Scientist: The target is a putative gamma-glutamylcyclotransferase from Burkholderiales, with this sequence: MSLAIFTYGSLMFDPVWRRVVRGRYASAAAVLADHARYAVRDETYPGVVPQAGASVAGLLYFDVSADDVAALDAFEGNAYRRDQVTVTTADGKTYSAATYLFLNGADLTGDPWLPEAFRMERFLATYCRERLSE

The starting design is a 69-residue minibinder: MNVFEMTDEEVARVPHPDVAEKIRELREAAKNSPAFTARDLIEVFFVQAAQSMSDEGLELFREIARASQ

A model of the two together, with the target as the first chain:
Amino acid sequence: MSLAIFTYGSLMFDPVWRRVVRGRYASAAAVLADHARYAVRDETYPGVVPQAGASVAGLLYFDVSADDVAALDAFEGNAYRRDQVTVTTADGKTYSAATYLFLNGADLTGDPWLPEAFRMERFLATYCRERLSE
Amino acid sequence: MNVFEMTDEEVARVPHPDVAEKIRELREAAKNSPAFTARDLIEVFFVQAAQSMSDEGLELFREIARASQ
């Protein structure tokens, strides 16, 4: 019914998150082991793929409603697949969660995507506008 | 300079009190967050700062996060 959702890119930022979901949810910082986060070629946003030995920091949102999960699925589109993962919060506790893994690895640059380099205004003006106007 | 290599005096001299406070919180969190690397903490605290800091403070914190690679 509801899911915990691990975010690692644009959805970590509240101006993006609130444009997609209607509910308000508790959140915590979390780490996803054995995955890597890379910049997507010619885009502002990242993709995450399985990769032994790597890790990704992000935000875990708890108890996300089924309606808001459907909105997230639509927002992510067919470039991502929602998949079950295990994440660890700062206190060492583990949680089963869903995250959006990137499907087409050929579109990843191999360059790390860094949250402090995220061009949020450009993302909102391009991808976010296109997706949410559909 | 890496934020974890700054002295307490260097932190106290950081412009923008909200940035100095966030740096202190980050350094304290490093003591209590066994599942997170130093880089993980910088990334998460940057995301938190983006939701609450002034534009000028956030730009300074962004520079510090980049320098703490």
């Amino acid at each position: 019914m509801s899911l915990a959702i691990f975010t690692y890119g644009s959805l970590m930022f509240d101006p993006v998150w609130r444009r997609v979901v209607r509910g308000r949810y508790a959140s915590a910082a979390a780490v996803l082991a054995d995955h890597a986060r890379y910049a997507v070629r010619d885009e502002t946003y990242p993709g995450v793929v399985p990769q032994a030995g790597a890790s990704v920091a992000g935000l875990l949102y708890f108890d996300v409603s089924a309606d808001d999960v459907a909105a997230l699925d639509a927002f992510e589109g067919n470039a991502y697949r929602r998949d079950q993962v295990t994440v660890t919060t700062a206190d060492g506790k583990t949680y089963s969660a869903a995250t959006y893994l990137f499907l087409n690895g050929a579109d990843l640059t191999g360059d790390p995507w860094l949250p402090e380099a995220f061009r949020m205004e450009r993302f909102l003006a391009t991808y976010c506008r296109e997706r949410l106007s559909e | 300079m890496n934020v974890f290599e700054m002295t307490d005096e260097e932190v106290a001299r950081v412009p923008h009190p909200d940035v100095a406070e966030k740096i202190r919180e980050l350094r304290e969190a490093a003591k209590n967050s066994p599942a997170f690397t130093a880089r993980d903490l910088i990334e998460v605290f940057f995301v938190q700062a983006a939701q609450s800091m002034s534009d000028e403070g956030l730009e300074l914190f962004r520079e510090i996060a980049r320098a703490s690679q």

How does it sit on the target?

Colleague: Mostly through its third helix. There, binder Phe46, Val47 and Ala50 gather around target Phe13, while binder Arg39 and Glu43 form salt bridges with target Glu116 and Arg37, respectively. In the preceding loop, binder Phe36 rests on a patch around target Val31, and the fourth helix also reaches Glu116. All the structures and outcomes here come from calculation, with no measurement behind them.

Scientist: With that design as the baseline, what do F36L and E43D do together?

Colleague: They make a much poorer predicted binder. Binder Phe36 lies against target Ala29, Ala30, Val31, Thr89 and Ala90, whereas leucine meets Val31, Thr88 and Ala90. The shorter Asp43 gives up target Arg37 and Pro115 and touches Ala57 instead. The pose shifts too, and neither edit can be blamed separately.

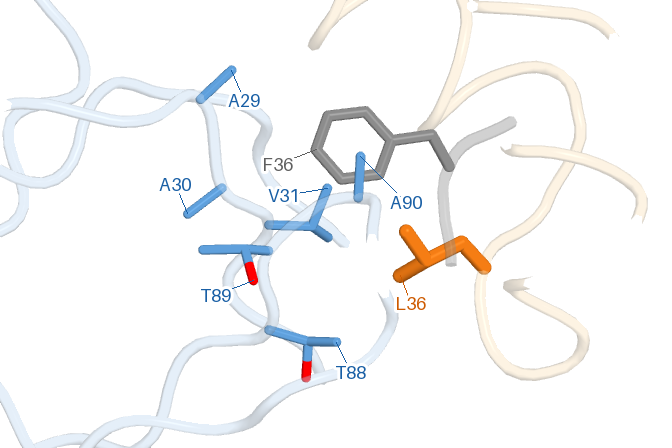
F36L, with the old side chain in gray, the new one in orange, and target Ala29, Ala30, Val31, Thr88, Thr89 and Ala90 in blue. These views use one predicted model apiece and draw its polar contacts as dashes; the text counts only contacts that most of the models share.

Scientist: What about E43K?

Colleague: That is a far poorer predicted binder. The glutamate pairs with target Arg37 and leans on Pro115, but with lysine the binder cannot be placed reliably. Losing the salt bridge is a likely cause, and a positive charge facing arginine may add repulsion.

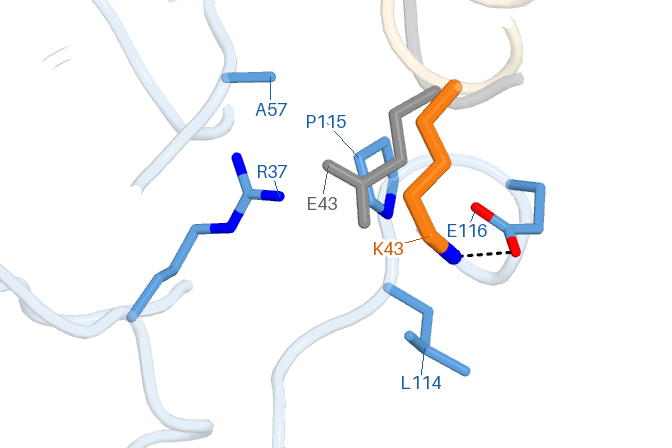
E43K beside target Arg37, Pro115 and Glu116.

Scientist: And F46E?

Colleague: Also a much poorer predicted binder, with no trustworthy pose. The original ring nestles against target Phe13, Pro115 and Glu116. Glutamate presumably sacrifices that packing while bringing a negative charge near Glu116.

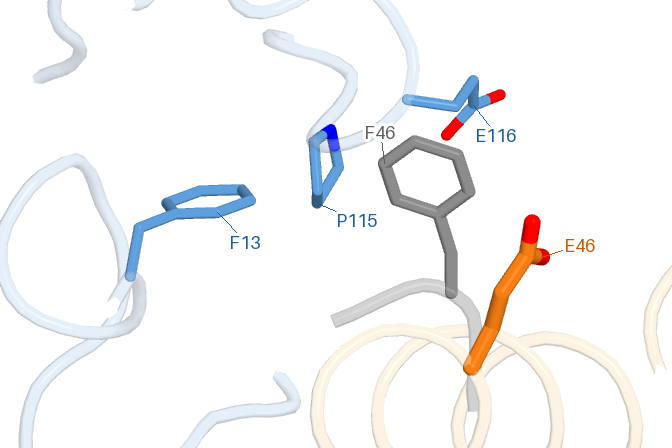
F46E with target Phe13, Pro115 and Glu116.

Scientist: How does the trial with A38L and V47I fare?

Colleague: It yields a poorer predicted binder. Binder position 38 has no lasting contact with the target before or after. Binder Val47 touches target Met12 and Phe13, while isoleucine keeps only Met12. The larger side chain may fit less well, though an effect of Leu38 within the binder cannot be excluded.

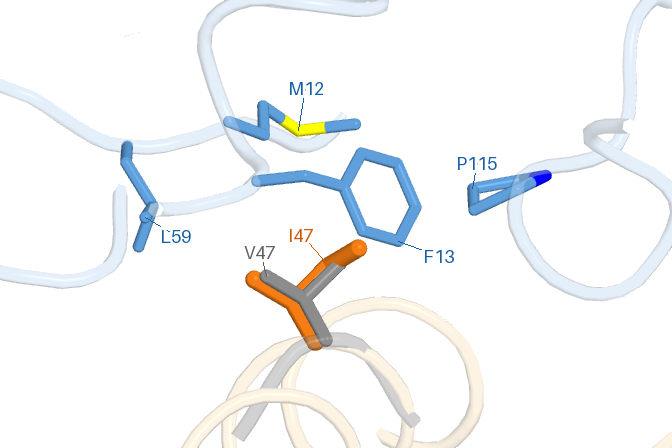
V47I among target Met12, Phe13, Leu59 and Pro115.

Scientist: What happens with F36H?

Colleague: The design is a poorer predicted binder. Histidine does not settle on the target patch around Val31 and Ala90, perhaps because its ring is too polar. The binder shifts, bringing its Leu41 onto target Ala29 and Val31 and breaking the bridge from its Arg39 to target Glu116.

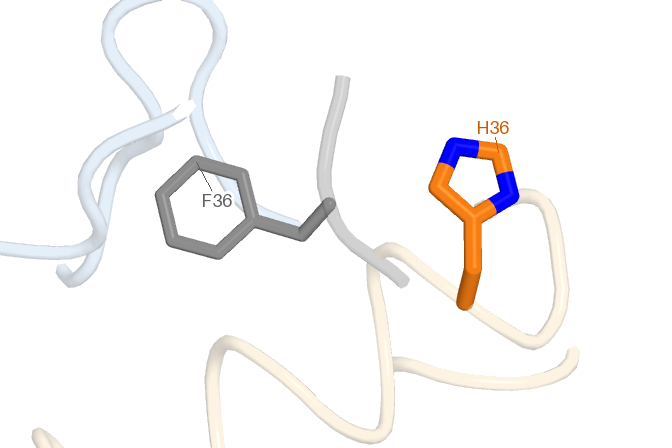
F36H, with the old binder laid onto the new pose and no target residue near enough to draw.

Scientist: And F36W at the same position?

Colleague: A far poorer predicted binder. Tryptophan touches the same target residues as phenylalanine, so the local contacts don't explain it. Further along, binder Val47 loses target Phe13 and binder Asp40 loses target Ala57, although hydrogen bonds to target Ser55 and Met12 appear. The bulkier ring may disturb how the helix sits.

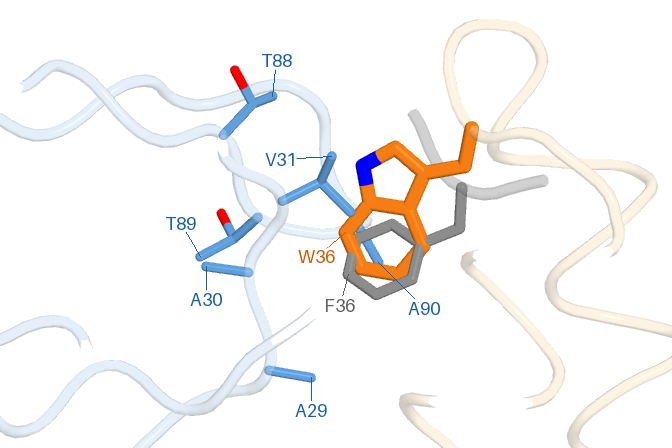
F36W against target Ala29, Ala30, Val31, Thr88, Thr89 and Ala90.

Scientist: What does F36K give?

Colleague: It gives a poorer predicted binder. Lysine leaves the phenylalanine's patch and hydrogen-bonds to target Ser55. As with histidine, the pose moves and binder Arg39 parts from target Glu116. A charged tip seems ill suited to that largely nonpolar patch.

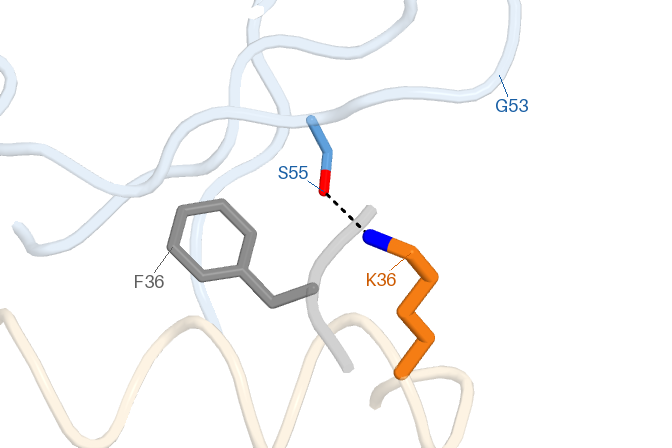
F36K near target Gly53 and Ser55, with the old binder laid onto the new pose.

Scientist: How about E43F?

Colleague: That design is a much poorer predicted binder, and its position on the target is uncertain. Phenylalanine is uncharged, so this suggests that repulsion is not the whole story for E43K. Both edits remove the acidic partner of target Arg37.

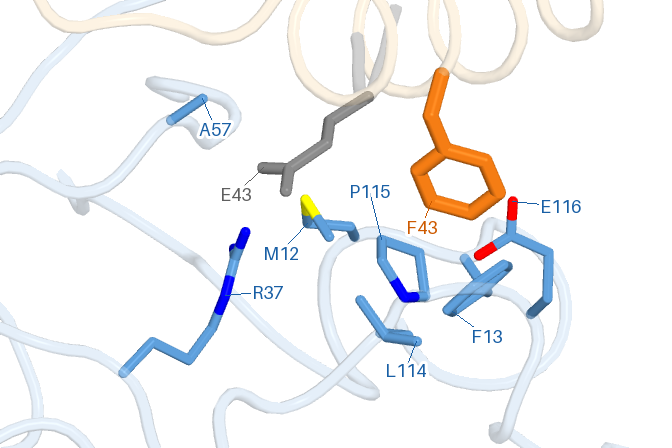
E43F with nearby target residues including Phe13, Arg37 and Pro115.

Scientist: And E43H together with R62Q?

Colleague: Again a far poorer predicted binder, without a dependable pose. In the baseline, binder Glu43 pairs with target Arg37, and binder Arg62 lies against target Glu116 and hydrogen-bonds to its backbone. The result fits the other Glu43 replacements, but the share due to R62Q is unknown.

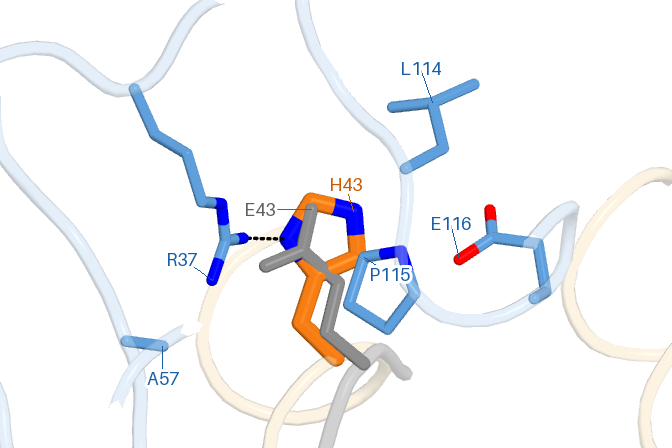
E43H near target Arg37, Ala57 and Pro115.

Scientist: What does D40N do?

Colleague: It makes a better predicted binder and becomes the baseline. Asparagine keeps the aspartate's contacts with target Val31 and Ala57 and adds a hydrogen bond to Ser55. Binder Gln51 also gains one to the backbone of target Met12. A neutral amide is probably easier to tuck against nonpolar residues than a carboxylate, which holds water tightly.

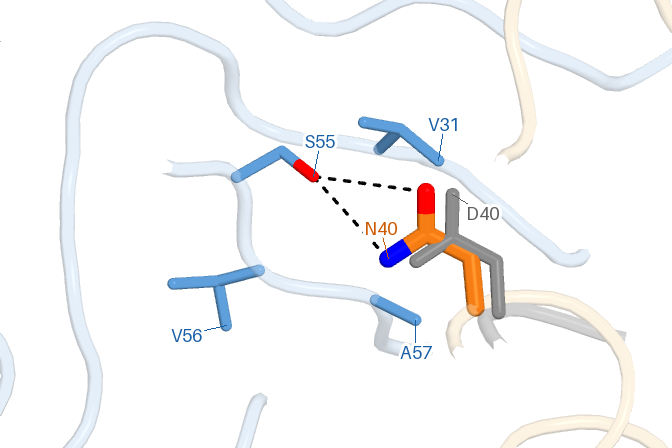
D40N with target Val31, Ser55, Val56 and Ala57.

Scientist: With Asn40 carried forward, what about F46M?

Colleague: The result is a much poorer predicted binder. Methionine still reaches target Glu116 but loses Phe13 and Pro115, and binder Gln51 drops its bond to target Met12. A flexible chain apparently cannot stand in for the ring's broad face here.

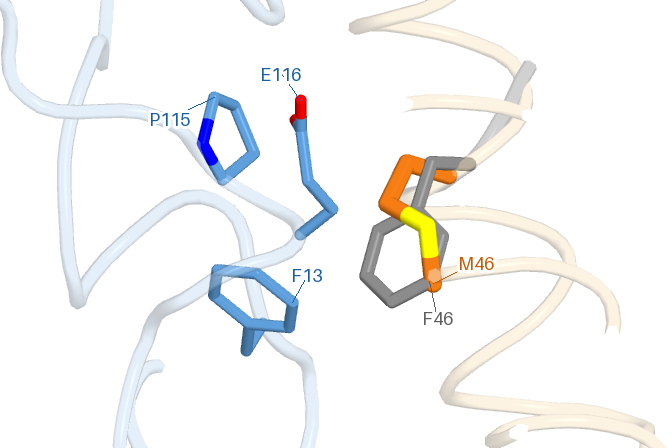
F46M beside target Phe13, Pro115 and Glu116.

Scientist: And F46R?

Colleague: That too is a far poorer predicted binder. Arginine only grazes target Glu116 and misses Phe13 and Pro115. Binder Ala50 loses target Phe13, binder Arg62 loses its backbone bond to Glu116, and binder Glu43 ends up near that same negative residue. In this setting, the new positive charge seems not to repay the lost packing.

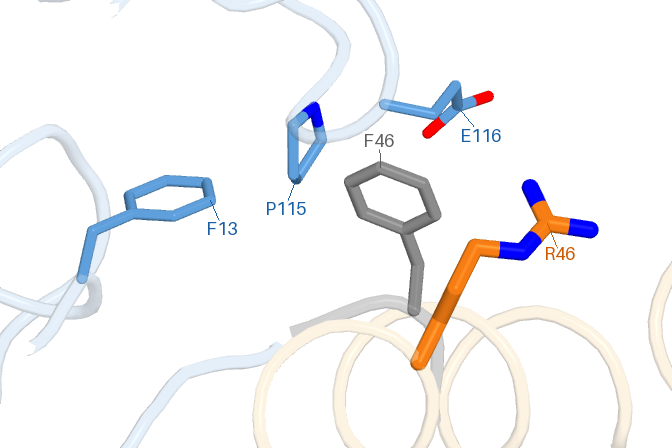
F46R with target Phe13, Pro115 and Glu116.

Scientist: What comes of S68D?

Colleague: A poorer predicted binder. Neither serine nor aspartate, near the end of the binder's fourth helix, holds a contact with the target. Binder Val44 picks up target Gly58, but that doesn't account for the decline.

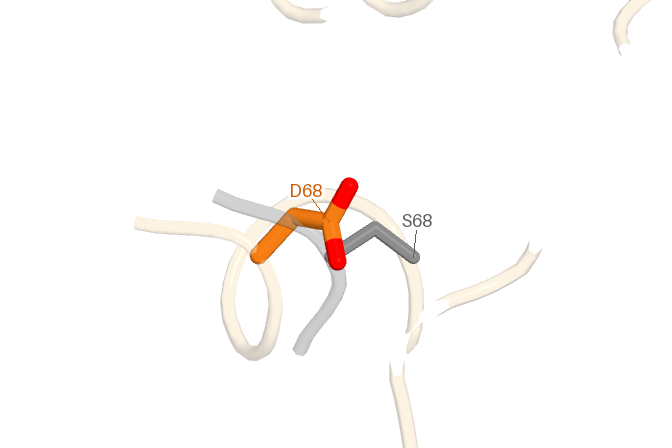
S68D, with no target residue close enough to show.

Scientist: How does R39Y turn out?

Colleague: It is a much poorer predicted binder. The arginine's salt bridge to target Glu116 gives way to a glancing touch between tyrosine and target Leu114. Binder Ala65 also loses Glu116, and binder Gln51 its bond to target Met12. The charge pair likely helps hold this side of the interface in place.

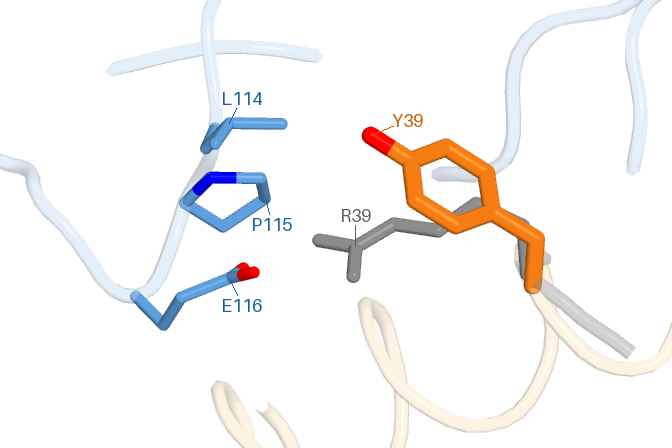
R39Y near target Leu114, Pro115 and Glu116.

Scientist: What about F46R combined with Q51N?

Colleague: The pair makes a better predicted binder, and both edits join the baseline. Binder Arg46 now rests against target Glu116, though without the old ring's contacts with Phe13 and Pro115. Binder Asn51 keeps the glutamine's hydrogen bonds to the backbone of target Met12 and Asp14, still touches Asp14, and adds Phe13. Binder Ser33 gains target Thr89 and Ala90, while some packing is lost, including binder Phe36 on Thr89.

Since F46R alone does so badly on the same baseline, Q51N makes the difference when arginine is present. The shorter amide may seat the helix in a way that suits Arg46. Q51N is not tried alone, so whether arginine itself helps remains open.

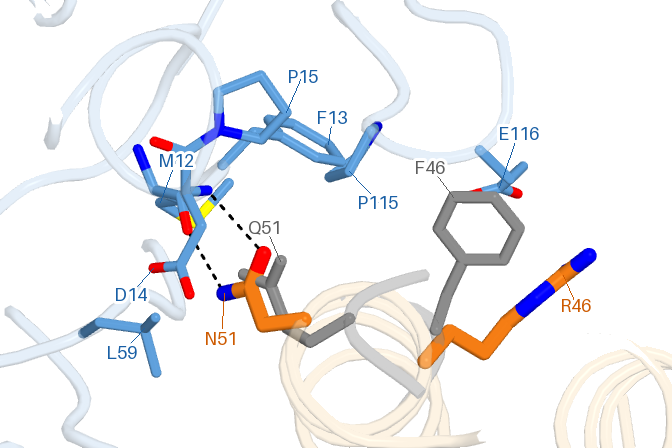
Q51N and F46R with target residues including Met12, Phe13, Asp14 and Glu116.

Scientist: On that baseline, what does E28R do?

Colleague: It produces a better predicted binder and is carried forward. This position in the binder's second helix makes no stable target contact with either side chain, so contacts offer no explanation. The charge reversal might act through the binder's own fold or through longer-range electrostatics.

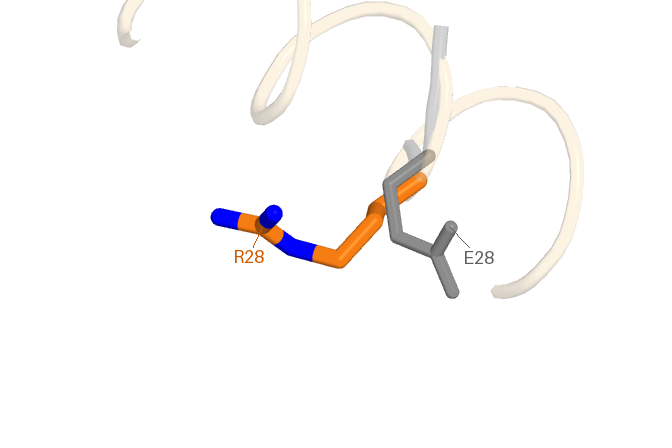
E28R, with no target residue within drawing range.

Scientist: And S33A?

Colleague: It is about equally good as a predicted binder, and the baseline keeps Ser33. Alanine stays against target Ala90 but cannot make the serine's hydrogen bond to the backbone of target Thr89, which suggests that bond adds little.

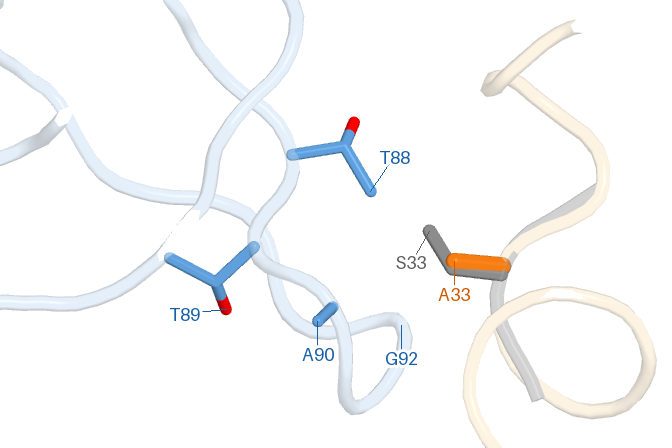
S33A beside target Thr88, Thr89, Ala90 and Gly92.

Scientist: Which design is best overall?

Colleague: The one carrying E28R, D40N, F46R and Q51N, a far better predicted binder than the start: MNVFEMTDEEVARVPHPDVAEKIRELRRAAKNSPAFTARNLIEVFRVQAANSMSDEGLELFREIARASQ

Its interface is modelled with confidence, and in this model binder Arg46 forms a salt bridge with target Glu116.

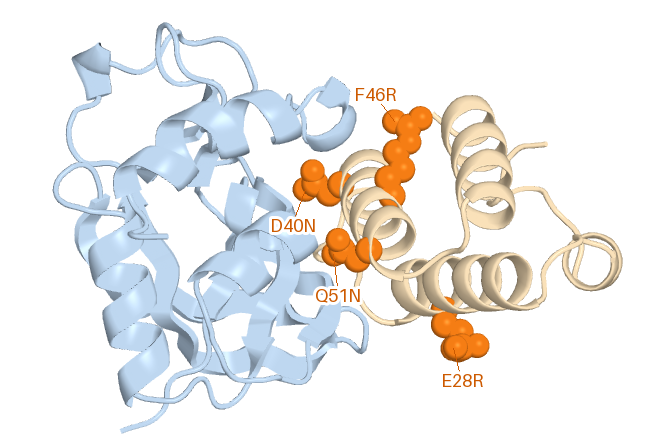
The final complex, with the target in pale blue, the binder in pale orange, and the side chains changed by E28R, D40N, F46R and Q51N as orange spheres.

Scientist: So what does this target want from a binder?

Colleague: The predictions favor phenylalanine at binder position 36 for the target patch around Val31 and Ala90, and glutamate at 43 for target Arg37. They favor neutral amides at 40, reaching target Ser55, and at 51, reaching the backbone of target Met12 and Asp14. Between these, the binder's compact Val44 covers target Ala29 and Leu59, and its Val47 covers target Met12 and Phe13.

Binder position 46 depends on its company: phenylalanine does best alongside Gln51, and arginine is favored only with Asn51. Binder Arg39 is preferred over tyrosine where tried, although its bridge is absent from the final model, and Arg28 helps for unclear reasons.

The predictions argue against removing the acid at 43, putting a polar or bulkier side chain at 36, using glutamate or methionine at 46, or placing aspartate at 68.